Shaping a nanobody against acetoacetate decarboxylase

The target was an acetoacetate decarboxylase from Actinomycetota, or possibly one domain of that protein. The binder was a nanobody of 121 residues. Every structure and every verdict on binding here came from computation, with no experiment behind it.

Target sequence: MTAVTPDPAYPVASFEAPAPYGYIYAGKSVSPPSGPPLVRRSAERDDVIEEWRAIARTLAARPDVVKATVYQAVLIPPIKGTPAWDVLLLVQTASPEAVPDVRSALPADELDADSVMAMRNPKRIGETERTMAGTFLFNHFTAPSPERGLAVWETLTGWYTVKTGIDNSTPLQPVGDGRFAVVNYVRLPCGPVRFLLLRQLARPSFWRFVRGRLTSHGMVSYPILAKVV

Starting nanobody: QVQLQESGGGLVQPGGSLRLSCAASGFTVIAYRDSWVRQAPGEGREWVSTIRLRRGKTYYADSVEGRFTIARDNVKNTLYLLMDSLKSDDTAVYYCARRVRVEPFGAEEYWGQGTQVTVSS

In silico complex, binder last:
Amino acid sequence: MTAVTPDPAYPVASFEAPAPYGYIYAGKSVSPPSGPPLVRRSAERDDVIEEWRAIARTLAARPDVVKATVYQAVLIPPIKGTPAWDVLLLVQTASPEAVPDVRSALPADELDADSVMAMRNPKRIGETERTMAGTFLFNHFTAPSPERGLAVWETLTGWYTVKTGIDNSTPLQPVGDGRFAVVNYVRLPCGPVRFLLLRQLARPSFWRFVRGRLTSHGMVSYPILAKVV
Amino acid sequence: QVQLQESGGGLVQPGGSLRLSCAASGFTVIAYRDSWVRQAPGEGREWVSTIRLRRGKTYYADSVEGRFTIARDNVKNTLYLLMDSLKSDDTAVYYCARRVRVEPFGAEEYWGQGTQVTVSS
């Protein structure tokens, strides 16, 4: 078994205590990109967004919900097996214990989501929601185990803070079984194309260190870059 | 068990009309989203039109809006695509796709085998 150890060139970030909230994360593919990774406008997606925004307002009125936010994807890289969800919902419940009741209150027929995940935050950096403006990353990792996924995430934090200017990260892990060991929720320091191309893909150390670590630990990442609507 | 079968394709001249049908069988719930998707030779799949369960709202690709009409007959469990003012660019294999809810959350998508539409003089 390969140990998961930090690289001295990229010291791990200072971790904060887990967020005191529960999370519900939902996704739906309406009009995902079929060629270029940029998500195009679609009348159907616009209607789904408005439906989901109405649901989010209803959820946010509950005393056991802190906030409910709808995102539209703006860029989905063409990775084989991507969830390709171009409409996302993140519900932040008042506590992890509130998640079952809030999840049961989701209007399943109206929401019509492709996936709904009850999640928790085991560890974090900074405050992802210091502002709701700008671009957010939902990076979905498959891994041999949830523990392996989180441990590898910890070792990658240094590269992202040093090389990309990211100052926050809120990894979410499913409560129970799920396809993704981690869904890393991050607010980006710049727009989606600049971040993906210039701050990440154009750096040789991204391929050598980040992709190398993911590959050596049997992990794959599926990013979705989105904006609040 | 569940099955989608397209029919009604054929050869037509430019400016002509055609009606495609998609018969659905074995489904135990009403689908919340039915679509037509087409694929021309040597090209990727292109979305054509969608009808959603709630209120029957319809959506069209820019390339077909105003010329094609999607409709669903819930009694016959049949999806239609009425194609008018056909152009040579409309030549393709046309597929119907149905998306149904599985469990409280989650979806499965089913596809038919396709029907050929050829628009040529």
């Amino acid at each position: 078994m390969t140990a998961v150890t930090p690289d001295p060139a990229y010291p791990v970030a200072s971790f904060e205590a887990p967020a005191p909230y529960g999370y519900i994360y939902a996704g739906k593919s309406v009009s995902p990109p079929s060629g270029p990774p940029l998500v195009r406008r679609s009348a159907e997606r616009d209607d789904v967004i408005e439906e989901w925004r109405a649901i989010a307002r209803t959820l946010a009125a509950r005393p056991d919900v802190v906030k409910a936010t709808v995102y539209q994807a703006v860029l989905i890289p063409p990775i084989k097996g991507t969830p390709a969800w171009d409409v996302l919902l993140l519900v932040q419940t008042a506590s992890p214990e509130a998640v079952p009741d809030v999840r049961s209150a989701l209007p399943a027929d109206e929401l019509d989501a492709d996936s709904v995940m009850a999640m928790r935050n085991p560890k974090r950096i900074g405050e992802t929601e210091r502002t709701m403006a700008g671009t957010f990353l939902f990076n979905h990792f498959t891994a041999p185990s949830p523990e392996r996924g989180l441990a590898v995430w910890e070792t990658l934090t240094g590269w992202y803070t040093v090389k990309t200017g990211i100052d926050n990260s809120t990894p979410l892990q499913p409560v129970g079984d799920g396809r993704f060991a981690v869904v890393n929720y991050v607010r980006l320091p710049c727009g989606p194309v600049r971040f993906l191309l210039l701050r990440q893909l154009a750096r040789p150390s991204f391929w050598r260190f980040v992709r190398g670590r993911l590959t050596s630990h049997g992990m794959v990442s599926y990013p979705i870059l989105a904006k609040v609507v | 068990q569940v099955q989608l079968q397209e029919s009604g394709g054929g050869l037509v001249q430019p400016g002509g009309s055609l009606r495609l049908s998609c018969a659905a069988s074995g489904f135990t719930v009403i689908a919340y989203r039915d679509s037509w998707v087409r694929q021309a030779p040597g090209e990727g799949r292109e979305w054509v039109s969608t009808i959603r369960l709630r209120r029957g709202k319809t959506y069209y690709a820019d390339s077909v809006e105003g010329r094609f009409t999607i409709a669903r007959d819930n009694v016959k469990n049949t999806l239609y695509l009425l194609m008018d003012s056909l152009k040579s660019d409309d030549t393709a294999v046309y597929y119907c796709a149905r998306r149904v809810r599985v469990e409280p959350f989650g979806a499965e998508e089913y596809w038919g085998q396709g029907t050929q539409v050829t628009v040529s003089s």

The site on the target was rich in acidic residues. One helical stretch supplied A43, E44, D47, V48 and E51. A second region ran from R103 through helix and loop into a strand, mixing the acids D109, E110, D112 and D114 with the nonpolar L106, A108, L111, A113 and V116. The target's K28, S29 and V30 formed another part of the surface.

The starting nanobody used all three binding loops. CDR2 lay mainly against the first helix, CDR3 mainly against the second region, and CDR1 reached both. Each trial made one swap in the best design so far and was judged against that design.

Trial 1 made the swap F105→Y in CDR3, where the phenylalanine rested against the target's L106, A108 and V116. When this swap went into the binder, predicted affinity held about level. The tyrosine stayed against A108 and V116 but no longer met L106. The patch seemed to accept another aromatic ring without rewarding its hydroxyl, and F105 stayed.

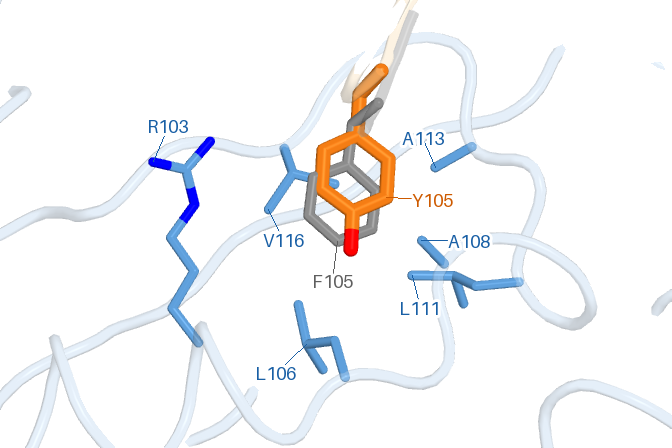
The binder's F105→Y swap, with the old side chain in gray, the new one in orange, and target residues including L106, A108 and V116 in blue. The close-ups each come from a single predicted structure, whose polar contacts are dashed; the text counts only contacts that most of the models share.

Trial 2 tested Y59→I in CDR2. The tyrosine lay across the target's A43, E44 and D47 and made a hydrogen bond to D47. Against the best design so far, this variant lost heavily on predicted affinity. It could not be placed on the target with confidence, so its contacts were unknown. A short, branched isoleucine has neither a flat ring nor a hydroxyl, and either loss could have mattered. The swap was dropped.

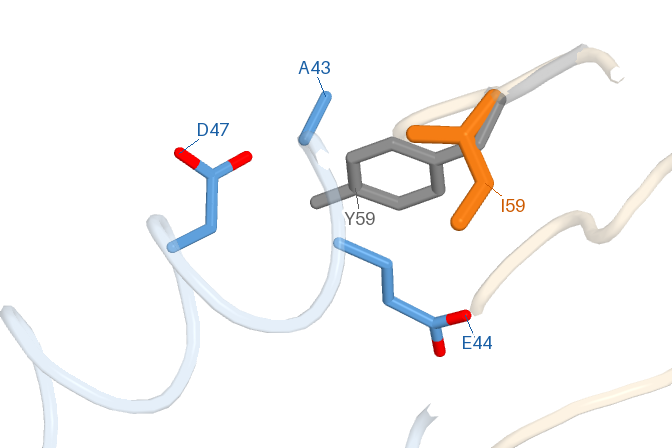
Y59→I near target residues A43, E44 and D47, with the variant laid onto the earlier design's pose.

Trial 3 turned to R99→K in CDR3. The arginine formed a salt bridge with the target's D114 and a hydrogen bond to the backbone of S29, while sitting near the target's similarly charged K28. The consequence was that predicted binding improved. Lysine kept both bonds and was no longer close to K28. Elsewhere, the binder's Y32 gained a hydrogen bond to the backbone of target D112, and its T50 and A107 settled against E44 and D114 respectively, although its G106 lost a backbone hydrogen bond with A113. The smaller charged group may have fitted more easily between an acid and a base. This variant became the best design so far.

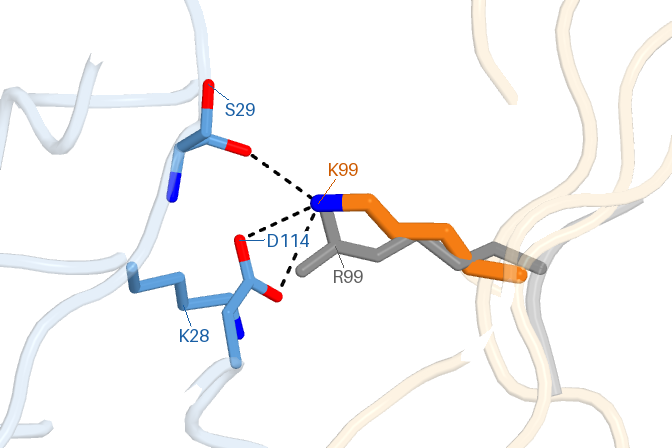
R99→K beside target residues K28, S29 and D114.

Trial 4 made R33→Y in CDR1, where the arginine paired with the target's E44 and hydrogen bonded to the backbone of V30. With tyrosine in the binder, computed affinity fell sharply. The ring leaned on the target's K28 and made neither of the old bonds, and the binder's R52 drew away from E44. A neutral ring apparently could not replace a long cation that served an acid and a backbone carbonyl at once. R33 was retained.

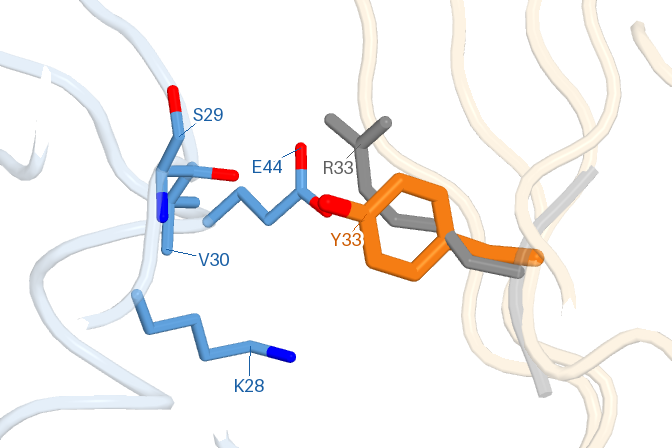
R33→Y with target residues K28, S29, V30 and E44.

Trial 5 tried V29→F in the binder's CDR1, at a valine with no lasting contact with the target. The variant roughly tied with the best design so far on predicted affinity. Phenylalanine found no steady partner either, and the binder's T50 lost touch with target E44. Extra nonpolar surface probably had little to offer so far from the target, and the valine stayed.

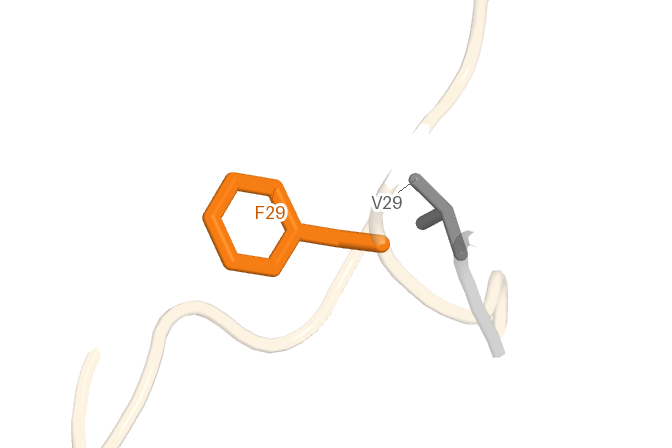
The binder's V29→F swap, with no target residue near enough to be drawn.

Trial 6 made F105→Q. By now the phenylalanine touched the target's R103 as well as L106, A108 and V116. As a result of the swap, modelled binding worsened. Glutamine reached only V116, and the contact between binder T50 and target E44 disappeared. A polar amide was likely a poor cover for this mostly nonpolar patch, and the swap was discarded.

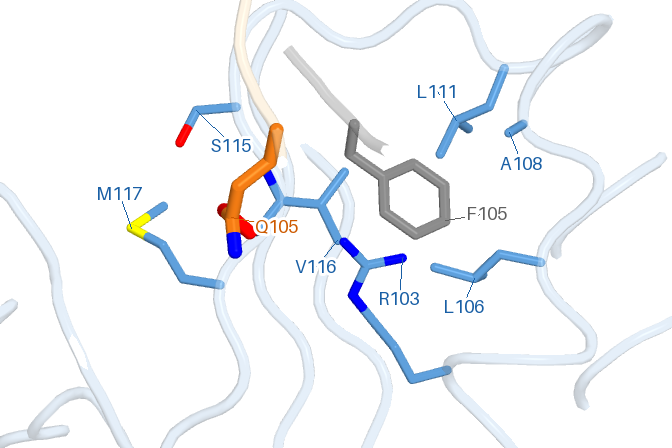
F105→Q among target residues including R103, L106, A108 and V116.

Trial 7 tested T50→H in CDR2, where the threonine sat against the target's E44. Once histidine was put in, expected affinity dropped steeply. The new residue still touched E44 and even hydrogen bonded to it, but the binder's Y32 lost its bond to the backbone of target D112, and its R101 no longer lay against D109. The larger ring may have nudged the binder out of position, costing more than one new bond could repay. T50 remained.

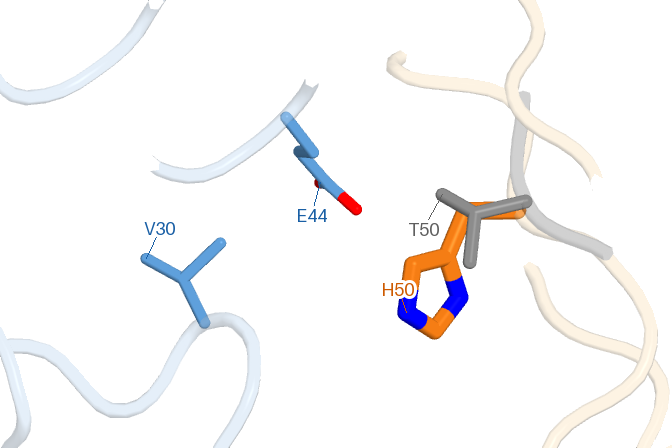
T50→H next to target residues V30 and E44.

Trial 8 made Y59→F, at the tyrosine that covered the target's A43, E44 and D47 and hydrogen bonded to D47. Set against the best design so far, the variant lost by a wide margin on computed affinity. The ring covered the same residues, but the hydrogen bond was gone. The binder's R52 picked up a salt bridge with D47, while its Y32 lost the bond to target D112 and its F105 left target R103. Since only a hydroxyl had been removed, and isoleucine had also fared badly, that group appeared to be central to this position. Y59 was kept.

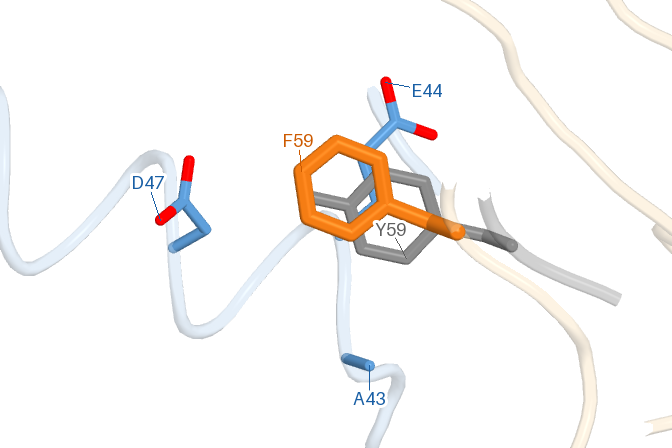
Y59→F against target residues A43, E44 and D47.

Trial 9 examined R101→H in CDR3. In the current model, the arginine lay along the target's D109 and formed a salt bridge with D112. The effect was weaker predicted binding. Histidine only grazed D112 and A113, and the binder also lost the Y32 hydrogen bond and the T50 contact. Being shorter and mostly uncharged, histidine probably lacked the reach and charge to engage these acids. The arginine stayed.

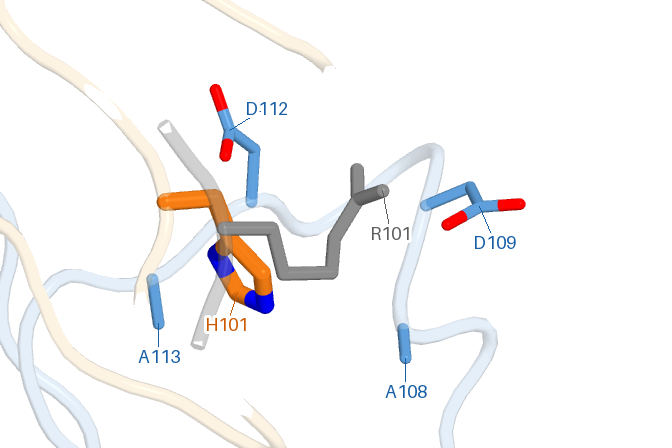
R101→H with target residues A108, D109, D112 and A113.

Trial 10 made F105→L, replacing the ring that rested on the target's R103, L106, A108 and V116. When leucine took its place, predicted affinity fell. It met only A108 and V116, and the binder's A107 came away from target D114. Taken with the tyrosine and glutamine variants, this suggested that the patch needed the breadth of an aromatic ring, beyond mere hydrophobicity. The swap was not carried forward.

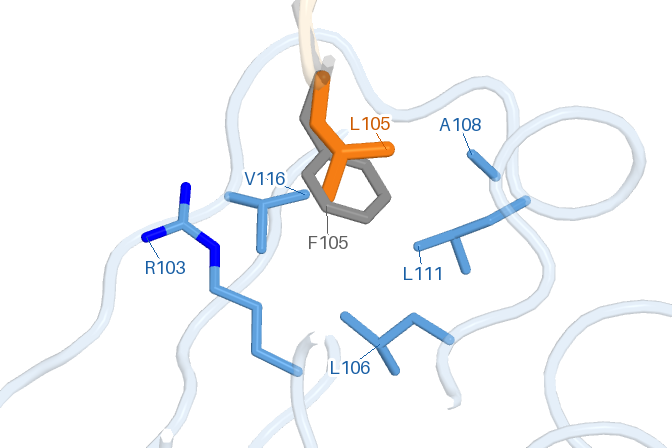
F105→L beside target residues R103, L106, A108, L111 and V116.

Trial 11 tried K57→W in CDR2, where the lysine formed a salt bridge with the target's D47. This variant lost to the best design so far on modelled affinity. Tryptophan lay against D47 without any charge pairing. The binder's R52 gained a salt bridge with target E44, but the Y32 hydrogen bond and the T50 contact were lost. Bulk seemed a poor substitute for positive charge beside this acidic helix, and K57 remained.

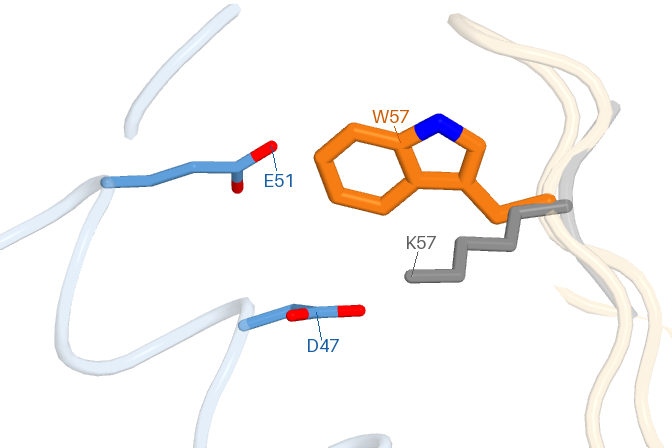
K57→W near target residues D47 and E51.

Trial 12 made T50→L, at the threonine touching the target's E44. In consequence, computed binding worsened. Leucine also touched E44, and the binder's G106 regained its backbone bond with target A113, while Y32 lost its bond to target D112. Histidine and leucine differ in polarity but are both larger than threonine, so limited room was a plausible reading. The threonine was kept.

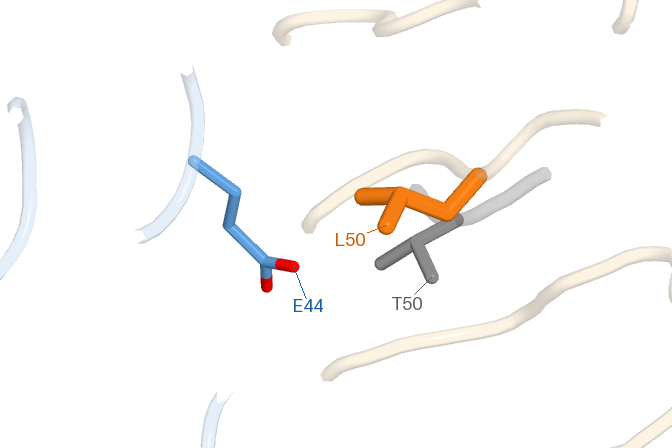
T50→L beside target residue E44.

Trial 13 tested R55→K in CDR2, where the arginine was then forming a salt bridge with the target's E51. With lysine put in, predicted affinity rose. The salt bridge persisted, and the only other change was that the binder's R101 stopped resting against target D109. The contacts did not explain the gain. The variant, carrying K55 and K99, became the best design so far.

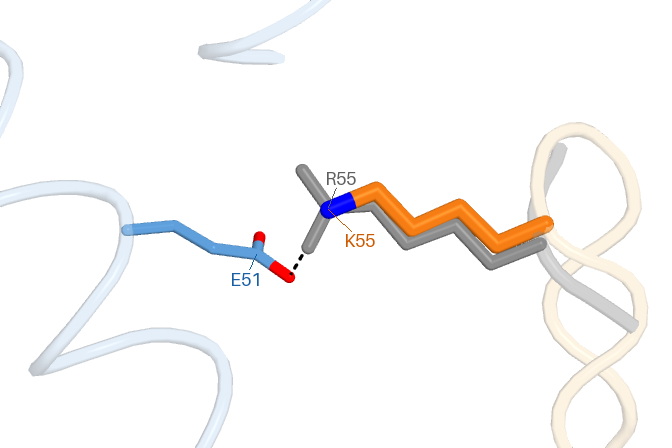
R55→K beside target residue E51.

Trial 14 made Y32→T in CDR1. The tyrosine lay against the target's D112 and hydrogen bonded both to that residue's backbone and to D114. Against the best design so far, the variant won on predicted affinity. Threonine still touched D112 but made neither bond. The binder's R54 gave up its bonds to target D109 and D112 to lie against E110 and form a salt bridge there. The binder's A107 also lost a backbone bond with D114, and its K99 came near target K28. The smaller residue may have let the loops settle more favorably, though such mixed changes left the cause uncertain. T32 was carried forward.

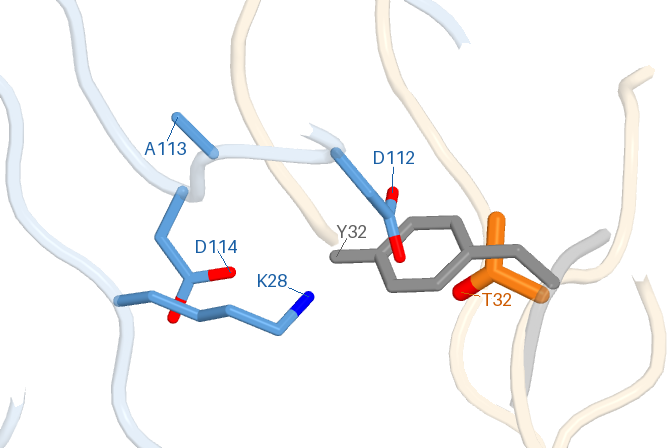
Y32→T with target residues K28, D112, A113 and D114.

Trial 15 made R33→Y in this updated background, where the arginine still bonded to the target's E44 and the backbone of V30. The result was much weaker predicted binding. Tyrosine touched the target's K28 and E44 and hydrogen bonded to K28, but both original bonds were gone. The binder's R52 and R54 lost their contacts with target E44 and E110 respectively, and its E103 approached the similarly charged D109. Two poor results in different backgrounds pointed to a need for arginine's charge and backbone bond, and R33 stayed.

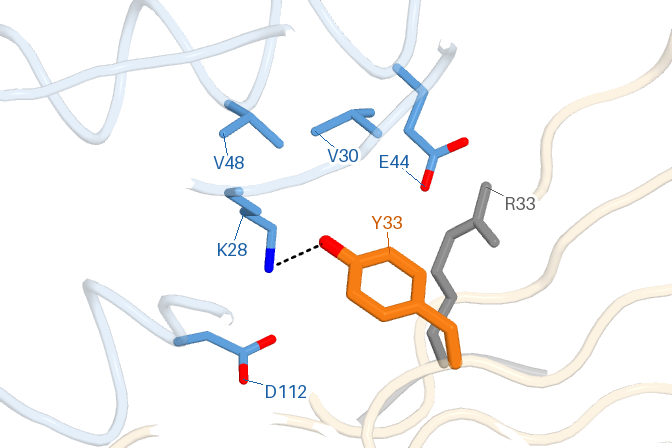
R33→Y among target residues K28, V30, E44, V48 and D112.

The best design overall combined R99→K, R55→K and Y32→T. It was predicted to bind far better than the starting nanobody, and its interface was modelled with confidence.

Final nanobody: QVQLQESGGGLVQPGGSLRLSCAASGFTVIATRDSWVRQAPGEGREWVSTIRLRKGKTYYADSVEGRFTIARDNVKNTLYLLMDSLKSDDTAVYYCARKVRVEPFGAEEYWGQGTQVTVSS

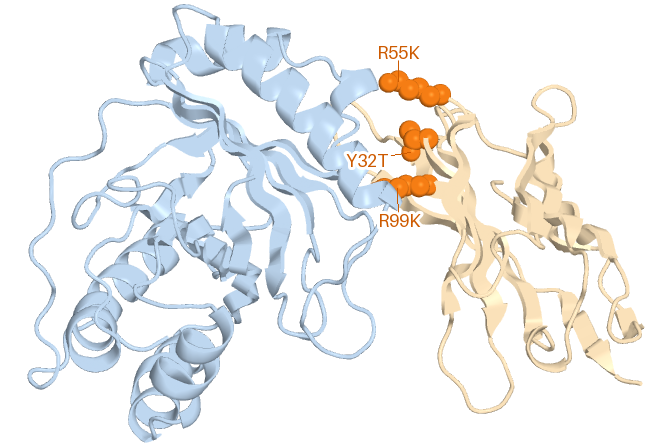
The whole final complex, with the target in pale blue, the binder in pale orange, and the side chains that differ from the start as orange spheres.

For this target, the predictions favored a binder that met acids with long, positively charged side chains. In the final model, the binder's R33 paired with the target's E44, R52 with E51, R54 with E110, K57 with D47, K99 with D114 and R101 with D109. Lysine did better than arginine at binder positions 99 and 55, although K55 was not among the final contacts. Two aromatic residues also carried the interface: a tyrosine at 59, whose hydroxyl reached target D47, and a ring at 105, over the nonpolar patch around target A108 and V116. A small threonine was preferred to the larger residues tried at 32 and 50.

The predictions argued against giving up positive charge at binder positions 33, 57 or 101, removing the hydroxyl at 59, enlarging 50, or replacing the ring at 105 with a smaller nonaromatic side chain. Added bulk at 29 brought nothing. They also favored judging the whole interface, since a new hydrogen bond at the swapped residue could accompany a large predicted loss.